# Changing a minibinder against 6-carboxy-5,6,7,8-tetrahydropterin synthase

The target is 6-carboxy-5,6,7,8-tetrahydropterin synthase from Acidobacteriota.

Target sequence: MIYLTRRAEFSASHYYHSPALSPEENKRLYGKCNNPHGHGHNYVLEVTVRGEVDGRSGMVVDLKQLKEVLHCEVLEVLDHRFLNEEVPVFRHLIPTTENLAVEIWRMLAPKLAFCELHRIRLYETPDLYVDYFGPEDGPAVAKDIAGPSLSRRAGTCSG

Starting binder sequence: MSERRRRYLRELKEELTYLYYLASDPAYFEEKRAKKAGDKELAKRAKAMDMKMYNAYRKAMAGEDNEEAVRELIEVLEEAAQ

The two are predicted to dock like this:
Amino acid sequence: MIYLTRRAEFSASHYYHSPALSPEENKRLYGKCNNPHGHGHNYVLEVTVRGEVDGRSGMVVDLKQLKEVLHCEVLEVLDHRFLNEEVPVFRHLIPTTENLAVEIWRMLAPKLAFCELHRIRLYETPDLYVDYFGPEDGPAVAKDIAGPSLSRRAGTCSG
Amino acid sequence: MSERRRRYLRELKEELTYLYYLASDPAYFEEKRAKKAGDKELAKRAKAMDMKMYNAYRKAMAGEDNEEAVRELIEVLEEAAQ
């Protein structure tokens, strides 16, 4: 069993606010992160997949396909964004490192049917990261079988 | 659940994620414009529509076998497009 990690970086800004808390509670809980003008991080994302080495290719995963999925499904959505306004889920979900890691998993998992997604590691700063291993019961990840293709928009995220 | 059904639901949810991302922007920015213009009723309706879409989206994405939640999301997204 081989574990392969691909690393990517993106820059995003955010702030933390809970509508369930008073203004005083928000300031006390989140401190400087509660500033509604936001602040930025250079996030480092590590996506770990696992599998057996394929005898024909010598690879665990198609690295070009993994790179393309990561770019199109995560980086194009998050990079250079103000998360609280520009990413729909974060208009309602507090864009903490934890929540961002969970959402990145949700963005990737449907598109990684060709391999087994194992872990998302997300660094907010060089000394602070979150690991997420998927839902508690874990999705039943099975190999894709040929099925009907739904209508899809033409092109890639890069066009 | 069969492999074919699992794949179908996965692909449908990917399409619905894209549609939610498209539908959320009009509602969200309508609320902001309405607040700036002092139109409290429009701001309230726009906020409620975006929250309704968000809640339906979260339910639909919460598990693998949730066709009722997926149908609800479709209906909410169609309502938002009116």

All structures and outcomes here are computed predictions, and none has been checked by experiment.

Round 1. The starting binder, our current lead, receives E3Q, L12T and Y18F in helix 1. Glu3 and Leu12 have no lasting contacts, and Tyr18 grazes target Arg153. Predicted binding is about the same, so the changes are dropped. Phe18 rests on target Ala154, while binder Glu14 loses its salt bridge to target Lys111.

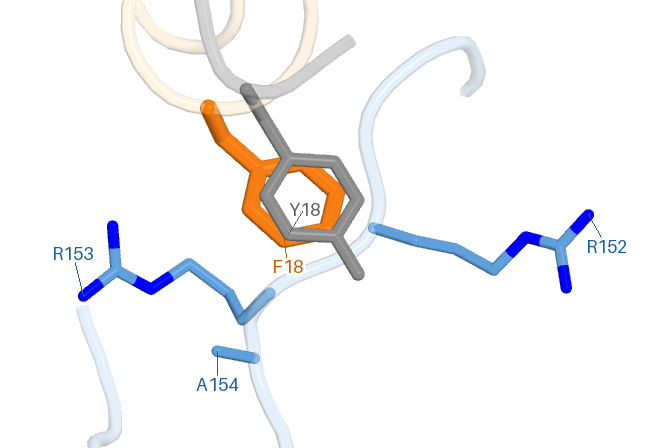
Y18F with target Arg152, Arg153 and Ala154; close-ups show the old side chain in gray, the new in orange and target residues in blue. In every panel, a dashed line is a polar contact in that particular model; some don't hold up in repeat predictions, and the text doesn't count them.

Round 2. D25E lengthens a helix 1 aspartate that forms a salt bridge with target Arg91. This is predicted to weaken binding greatly and is discarded. No reliable pose emerges. Since the charge is preserved, side-chain length probably matters here.

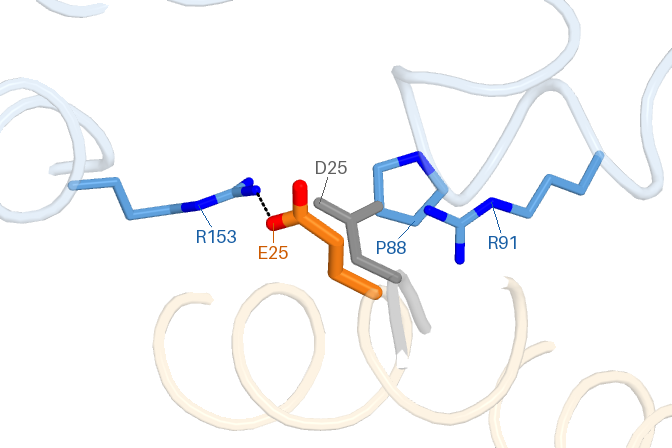
D25E with target Pro88, Arg91 and Arg153.

Round 3. In helix 2, D50N replaces an aspartate hydrogen-bonded to target His92. Predicted binding weakens sharply, and Asp50 stays. The variant cannot be placed with confidence. Asparagine is similar in size but neutral, suggesting that this site prefers a negative charge.

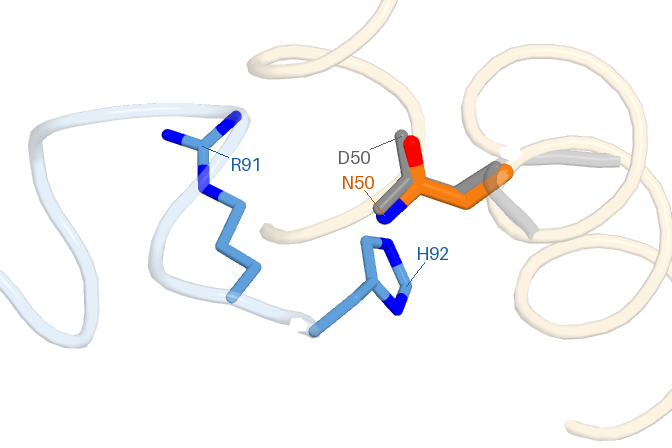
D50N laid onto the earlier design's pose, with target Arg91 and His92.

Round 4. E14G in helix 1 comes with Y54F in helix 2. Glu14 touches target Pro110 and pairs with Lys111, while binder Tyr54 lies against target Val89 and His92. The pair is predicted to strengthen binding and enters the current lead. The binder shifts, Gly14 only brushes its old partners, and Phe54 adds target Leu93. Binder Tyr21 and Tyr57 gain hydrogen bonds to target Glu103, and Tyr21 reaches target Met107, though binder Tyr28 leaves target Glu85. Trimming these side chains may allow a closer fit, but neither change can be credited alone.

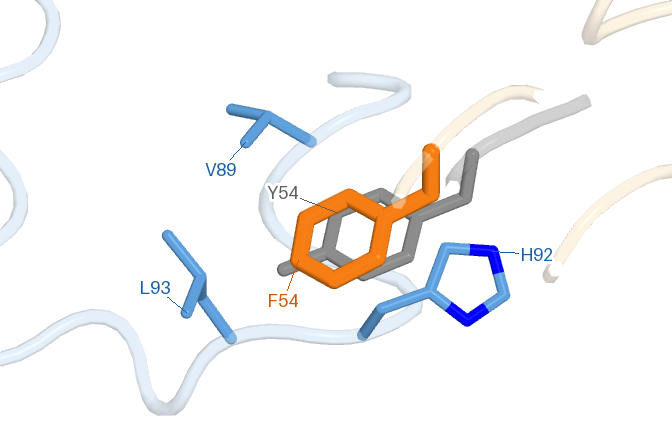
Y54F with target Val89, His92 and Leu93.

Round 5. T17L replaces a helix 1 threonine that has no stable contact with the target. It is predicted to strengthen binding greatly and is carried forward. Leu17 settles against target Arg106 and Met107, although binder Arg7 loses its salt bridge to target Asp144. The longer, nonpolar side chain probably covers surface that threonine cannot reach.

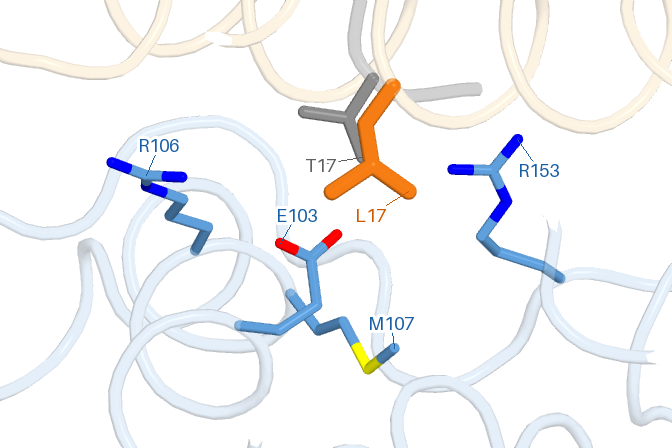
T17L with target Glu103, Arg106, Met107 and Arg153.

Round 6. L22G in helix 1 accompanies D50E and R58D in helix 2. Leu22 has no regular partner, Asp50 hydrogen-bonds to target His92, and Arg58 skims target Leu93 and Arg106. Together the changes are predicted to strengthen binding, and all join the current lead. Gly22 makes no lasting contact, Glu50 keeps the histidine bond, and Asp58 forms a salt bridge with Arg106. Binder Tyr18 gains target Glu73 and Lys111, and binder Tyr21 gains target Val89. Replacing a like charge with an opposite one near Arg106 plausibly helps, though its share is not isolated.

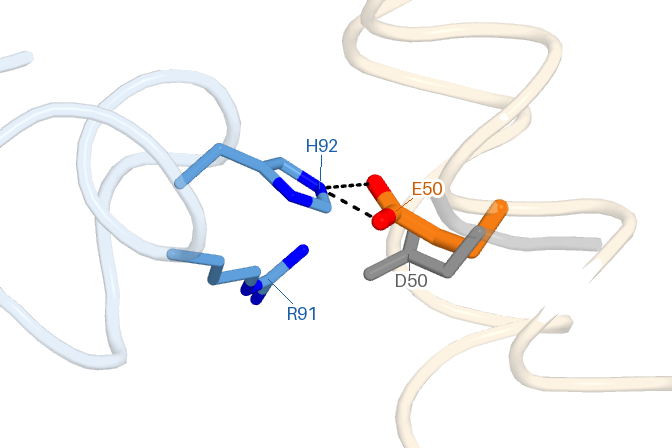
D50E with target Arg91 and His92.

Round 7. R10F alters helix 1, and Y57K and M61Y alter helix 2. Arg10 touches target Ala109 and Pro110, Tyr57 meets target Val89 and Glu103, and Met61 rests on target Arg106. Predicted binding is much weaker, so the current lead stands. In a different pose, Phe10 meets target Arg91 and His92, Tyr61 also meets His92, and Lys57 pairs with Glu103. The new contacts apparently fail to make up for the old arrangement.

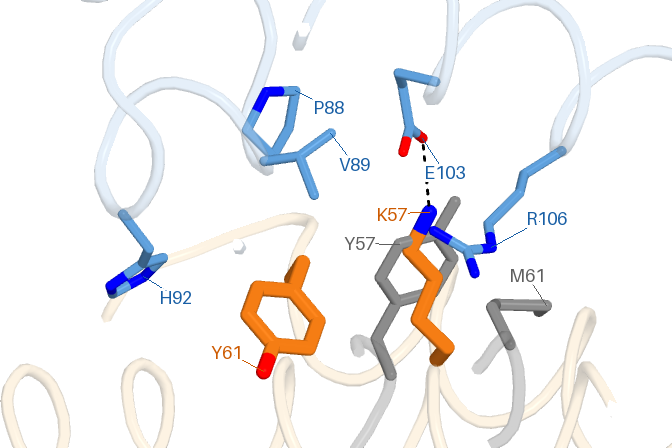
Y57K and M61Y with target Pro88, Val89, His92, Glu103 and Arg106.

Round 8. Helix 1 receives R10L, Y20V and Y21I. Arg10 contacts target Ala109 and Pro110, and Tyr20 contacts target Pro88. Tyr21 nestles among target Val77, Val87, Pro88, Val89 and Met107 and hydrogen-bonds to Glu103. The set is predicted to weaken binding severely and is dropped. No trustworthy pose remains. Losing Tyr21 is a likely cause, since isoleucine has neither ring nor hydroxyl, but the other changes may contribute.

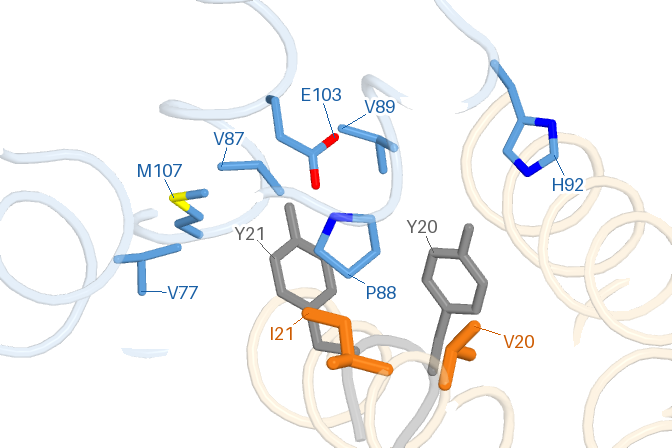
Y21I and Y20V laid onto the earlier design's pose, with target Val77, Val87, Pro88, Val89, His92, Glu103 and Met107.

Round 9. F54S replaces the helix 2 ring lying against target Val89, His92 and Leu93. Modelled binding weakens greatly, so Phe54 stays. The variant's placement is uncertain. Small, polar serine probably cannot cover this largely hydrophobic patch.

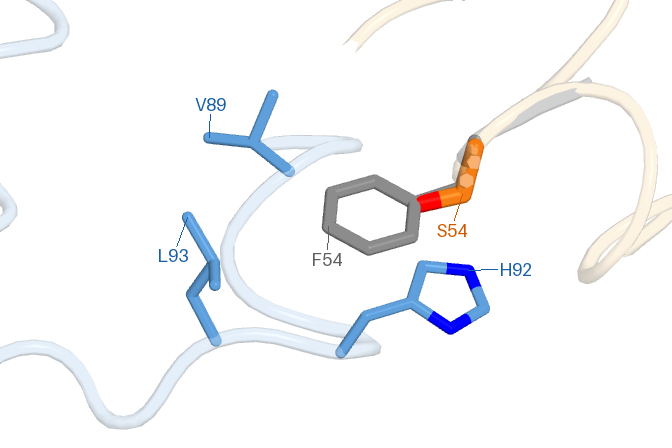
F54S laid onto the earlier design's pose, with target Val89, His92 and Leu93.

Round 10. Next come E50K, F54I and E64D. Glu50 bonds to target His92, Phe54 covers the patch around it, and the loop residue Glu64 touches target Pro135. The combination is predicted to weaken binding sharply and is set aside. It yields no dependable pose. Charge reversal at 50 and ring loss at 54 are both suspects, given rounds 3 and 9.

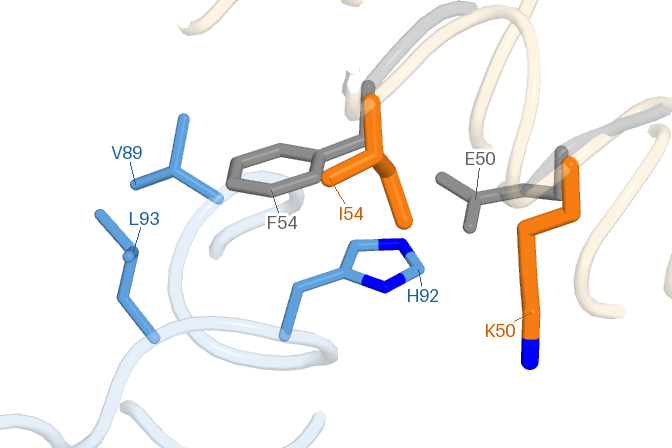
F54I and E50K laid onto the earlier design's pose, with target Val89, His92 and Leu93.

Round 11. The changes are Y18G, K47D and E64P. Tyr18 hydrogen-bonds to target Glu73 and touches Lys111, binder Lys47 in helix 2 has no lasting contact, and Glu64 meets target Pro135. Predicted binding hardly moves, and the current lead is retained. Gly18 and Asp47 lack stable contacts, while Pro64 touches target Pro135 and Asp137. Tyr18 seems dispensable, unless opposing effects cancel.

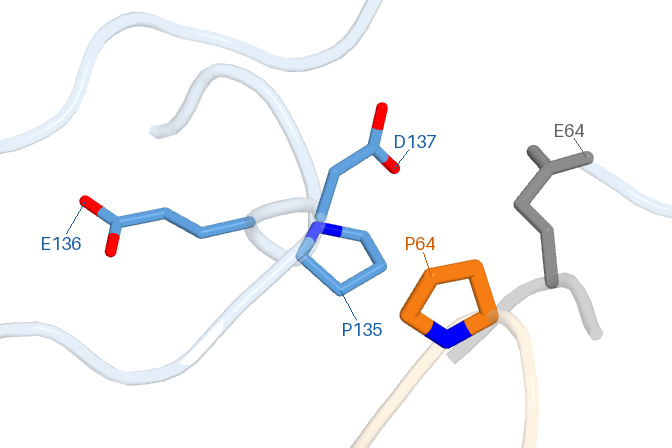
E64P with target Pro135, Glu136 and Asp137.

Round 12. S24V is paired with D58E. Ser24, in helix 1, touches target Pro88 and hydrogen-bonds to Arg91, while binder Asp58 pairs with target Arg106. These changes are predicted to weaken binding and are not kept. Val24 still touches Pro88 but loses the hydrogen bond. Glu58 retains the salt bridge and reaches target Leu93, yet approaches the negative target Glu103. The lost bond, the repulsion or both could be responsible.

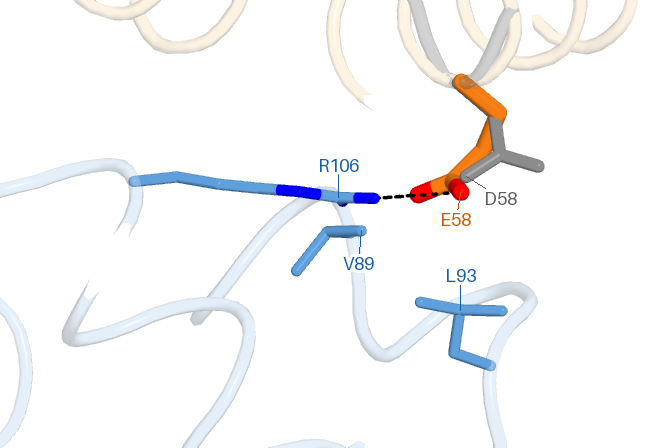
D58E with target Val89, Leu93 and Arg106, the old binder laid onto the new pose.

Round 13. Y28T replaces a helix 1 tyrosine resting on target Arg91. Predicted binding becomes far weaker, and Tyr28 stays. Thr28 holds no contact, the binder shifts, and its Tyr21 and Tyr57 both lose target Val89. The large ring may brace the whole pose.

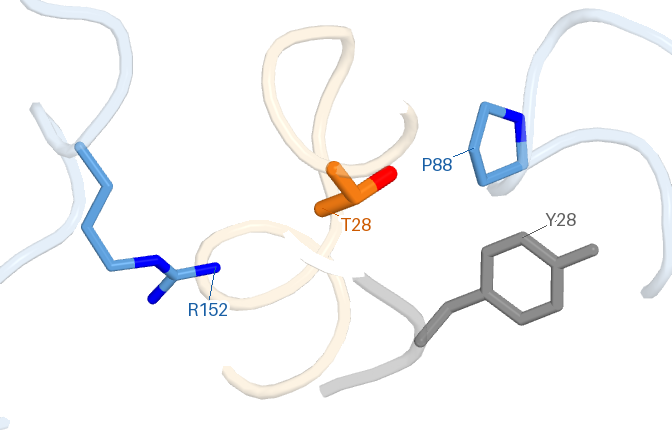
Y28T with target Pro88 and Arg152, the old binder laid onto the new pose.

Round 14. L17T comes with M51F and M61Q in helix 2. Leu17 touches target Arg106 and Met107, while binder Met51 and Met61 touch target His92 and Arg106, respectively. The trio is predicted to weaken binding and is dropped. In a shifted pose, Phe51 and Gln61 keep those partners, but Thr17 loses its own, and binder Arg10 leaves target Ala109. Round 5 points to the missing leucine as a likely cause.

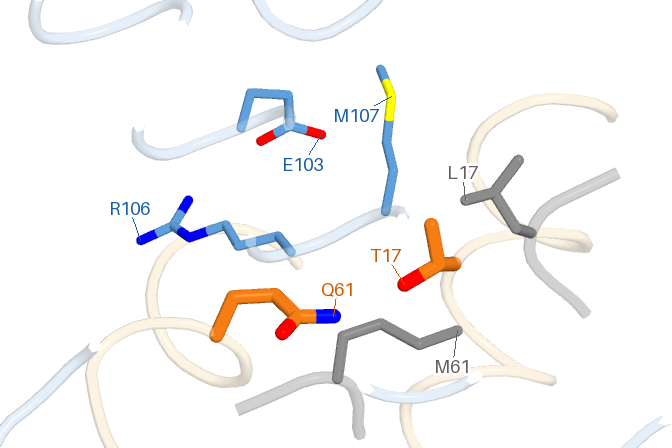
L17T and M61Q with target Glu103, Arg106 and Met107.

Round 15. E50D shortens the acid bonded to target His92. Binding is predicted to be essentially unchanged, and Glu50 remains. Asp50 makes the same contacts, so either acid seems to serve, and the gain in round 6 probably comes from the other changes.

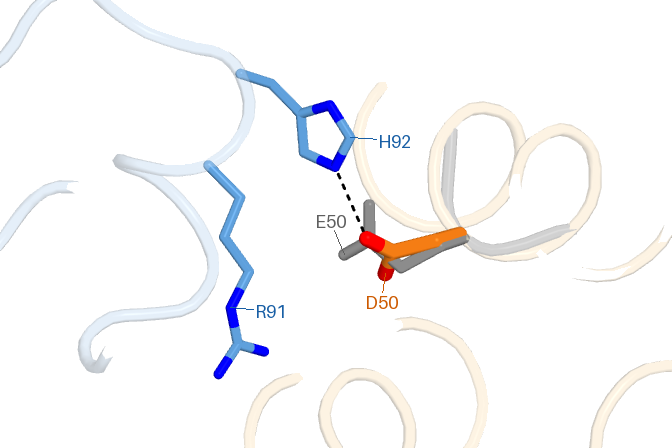
E50D with target Arg91 and His92, the old binder laid onto the new pose.

Round 16. E15N and D25F replace helix 1 acids that form salt bridges with target Lys111 and Arg91, respectively. Predicted binding weakens greatly, so neither is kept. Asn15 only grazes Lys111, and Phe25 lies against target Glu86, Pro88 and Arg91. Binder Tyr28 gains a hydrogen bond to target Glu85, while binder Tyr21 loses target Val89. The added packing appears to be a poor substitute for the charge pairs.

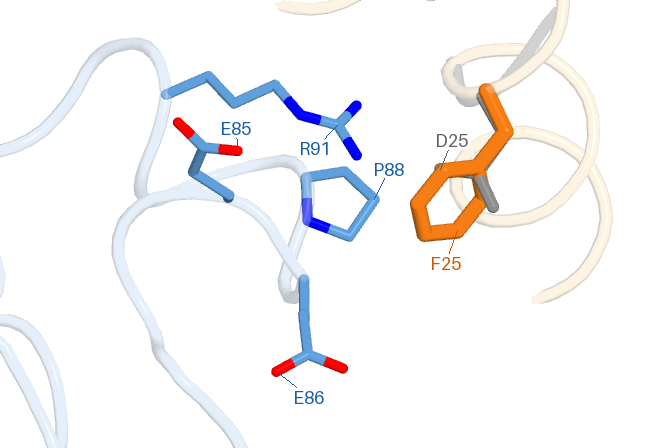
D25F with target Glu85, Glu86, Pro88 and Arg91.

Round 17. Y18L replaces the tyrosine contacting target Glu73 and Lys111. Predicted binding stays about level, leaving the current lead in place. Leu18 merely brushes target Lys111 and Arg152. As in round 11, the hydrogen bond to Glu73 seems to add little.

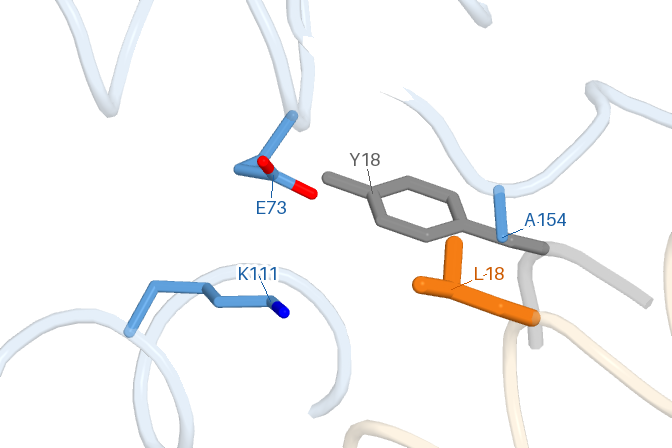
Y18L with target Glu73, Lys111 and Ala154.

The best design overall is the one from round 6. It carries E14G, T17L, L22G, D50E, Y54F and R58D, has a confidently modelled interface, and is predicted to bind far more strongly than the start.

Final binder sequence: MSERRRRYLRELKGELLYLYYGASDPAYFEEKRAKKAGDKELAKRAKAMEMKMFNAYDKAMAGEDNEEAVRELIEVLEEAAQ

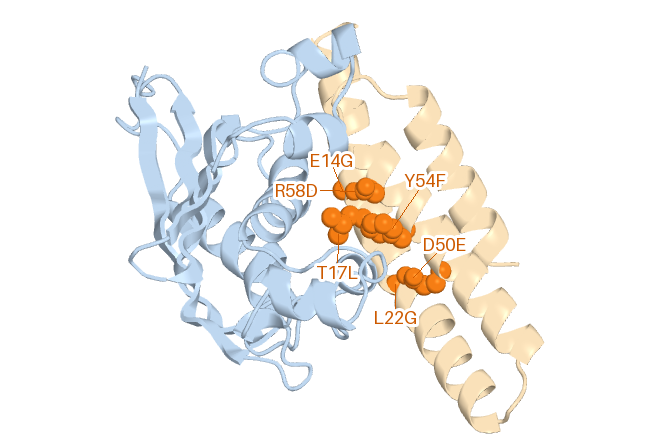
The whole final complex, with the target pale blue, the binder pale orange and side chains that differ from the start as orange spheres.

The predictions favor a binder that covers the target's Pro88, Val89, Leu93 and Met107 with nonpolar and aromatic side chains. Single changes support leucine at binder position 17, phenylalanine over serine at 54, and tyrosine at 28 against target Arg91. Binder Tyr21 and Tyr57, which combine packing with hydrogen bonds to target Glu103, also look important, though they are changed only in combinations.

Around this core, the predictions favor acids on the binder: aspartate specifically at 25 for target Arg91, either acid at 50 for target His92, and probably aspartate at 58 for target Arg106. Binder Ser24 may be worth keeping for its hydrogen bond, whereas position 18 is tolerant. They argue against shrinking the central hydrophobic residues, neutralizing or reversing these acids, and assuming that aspartate and glutamate are interchangeable everywhere.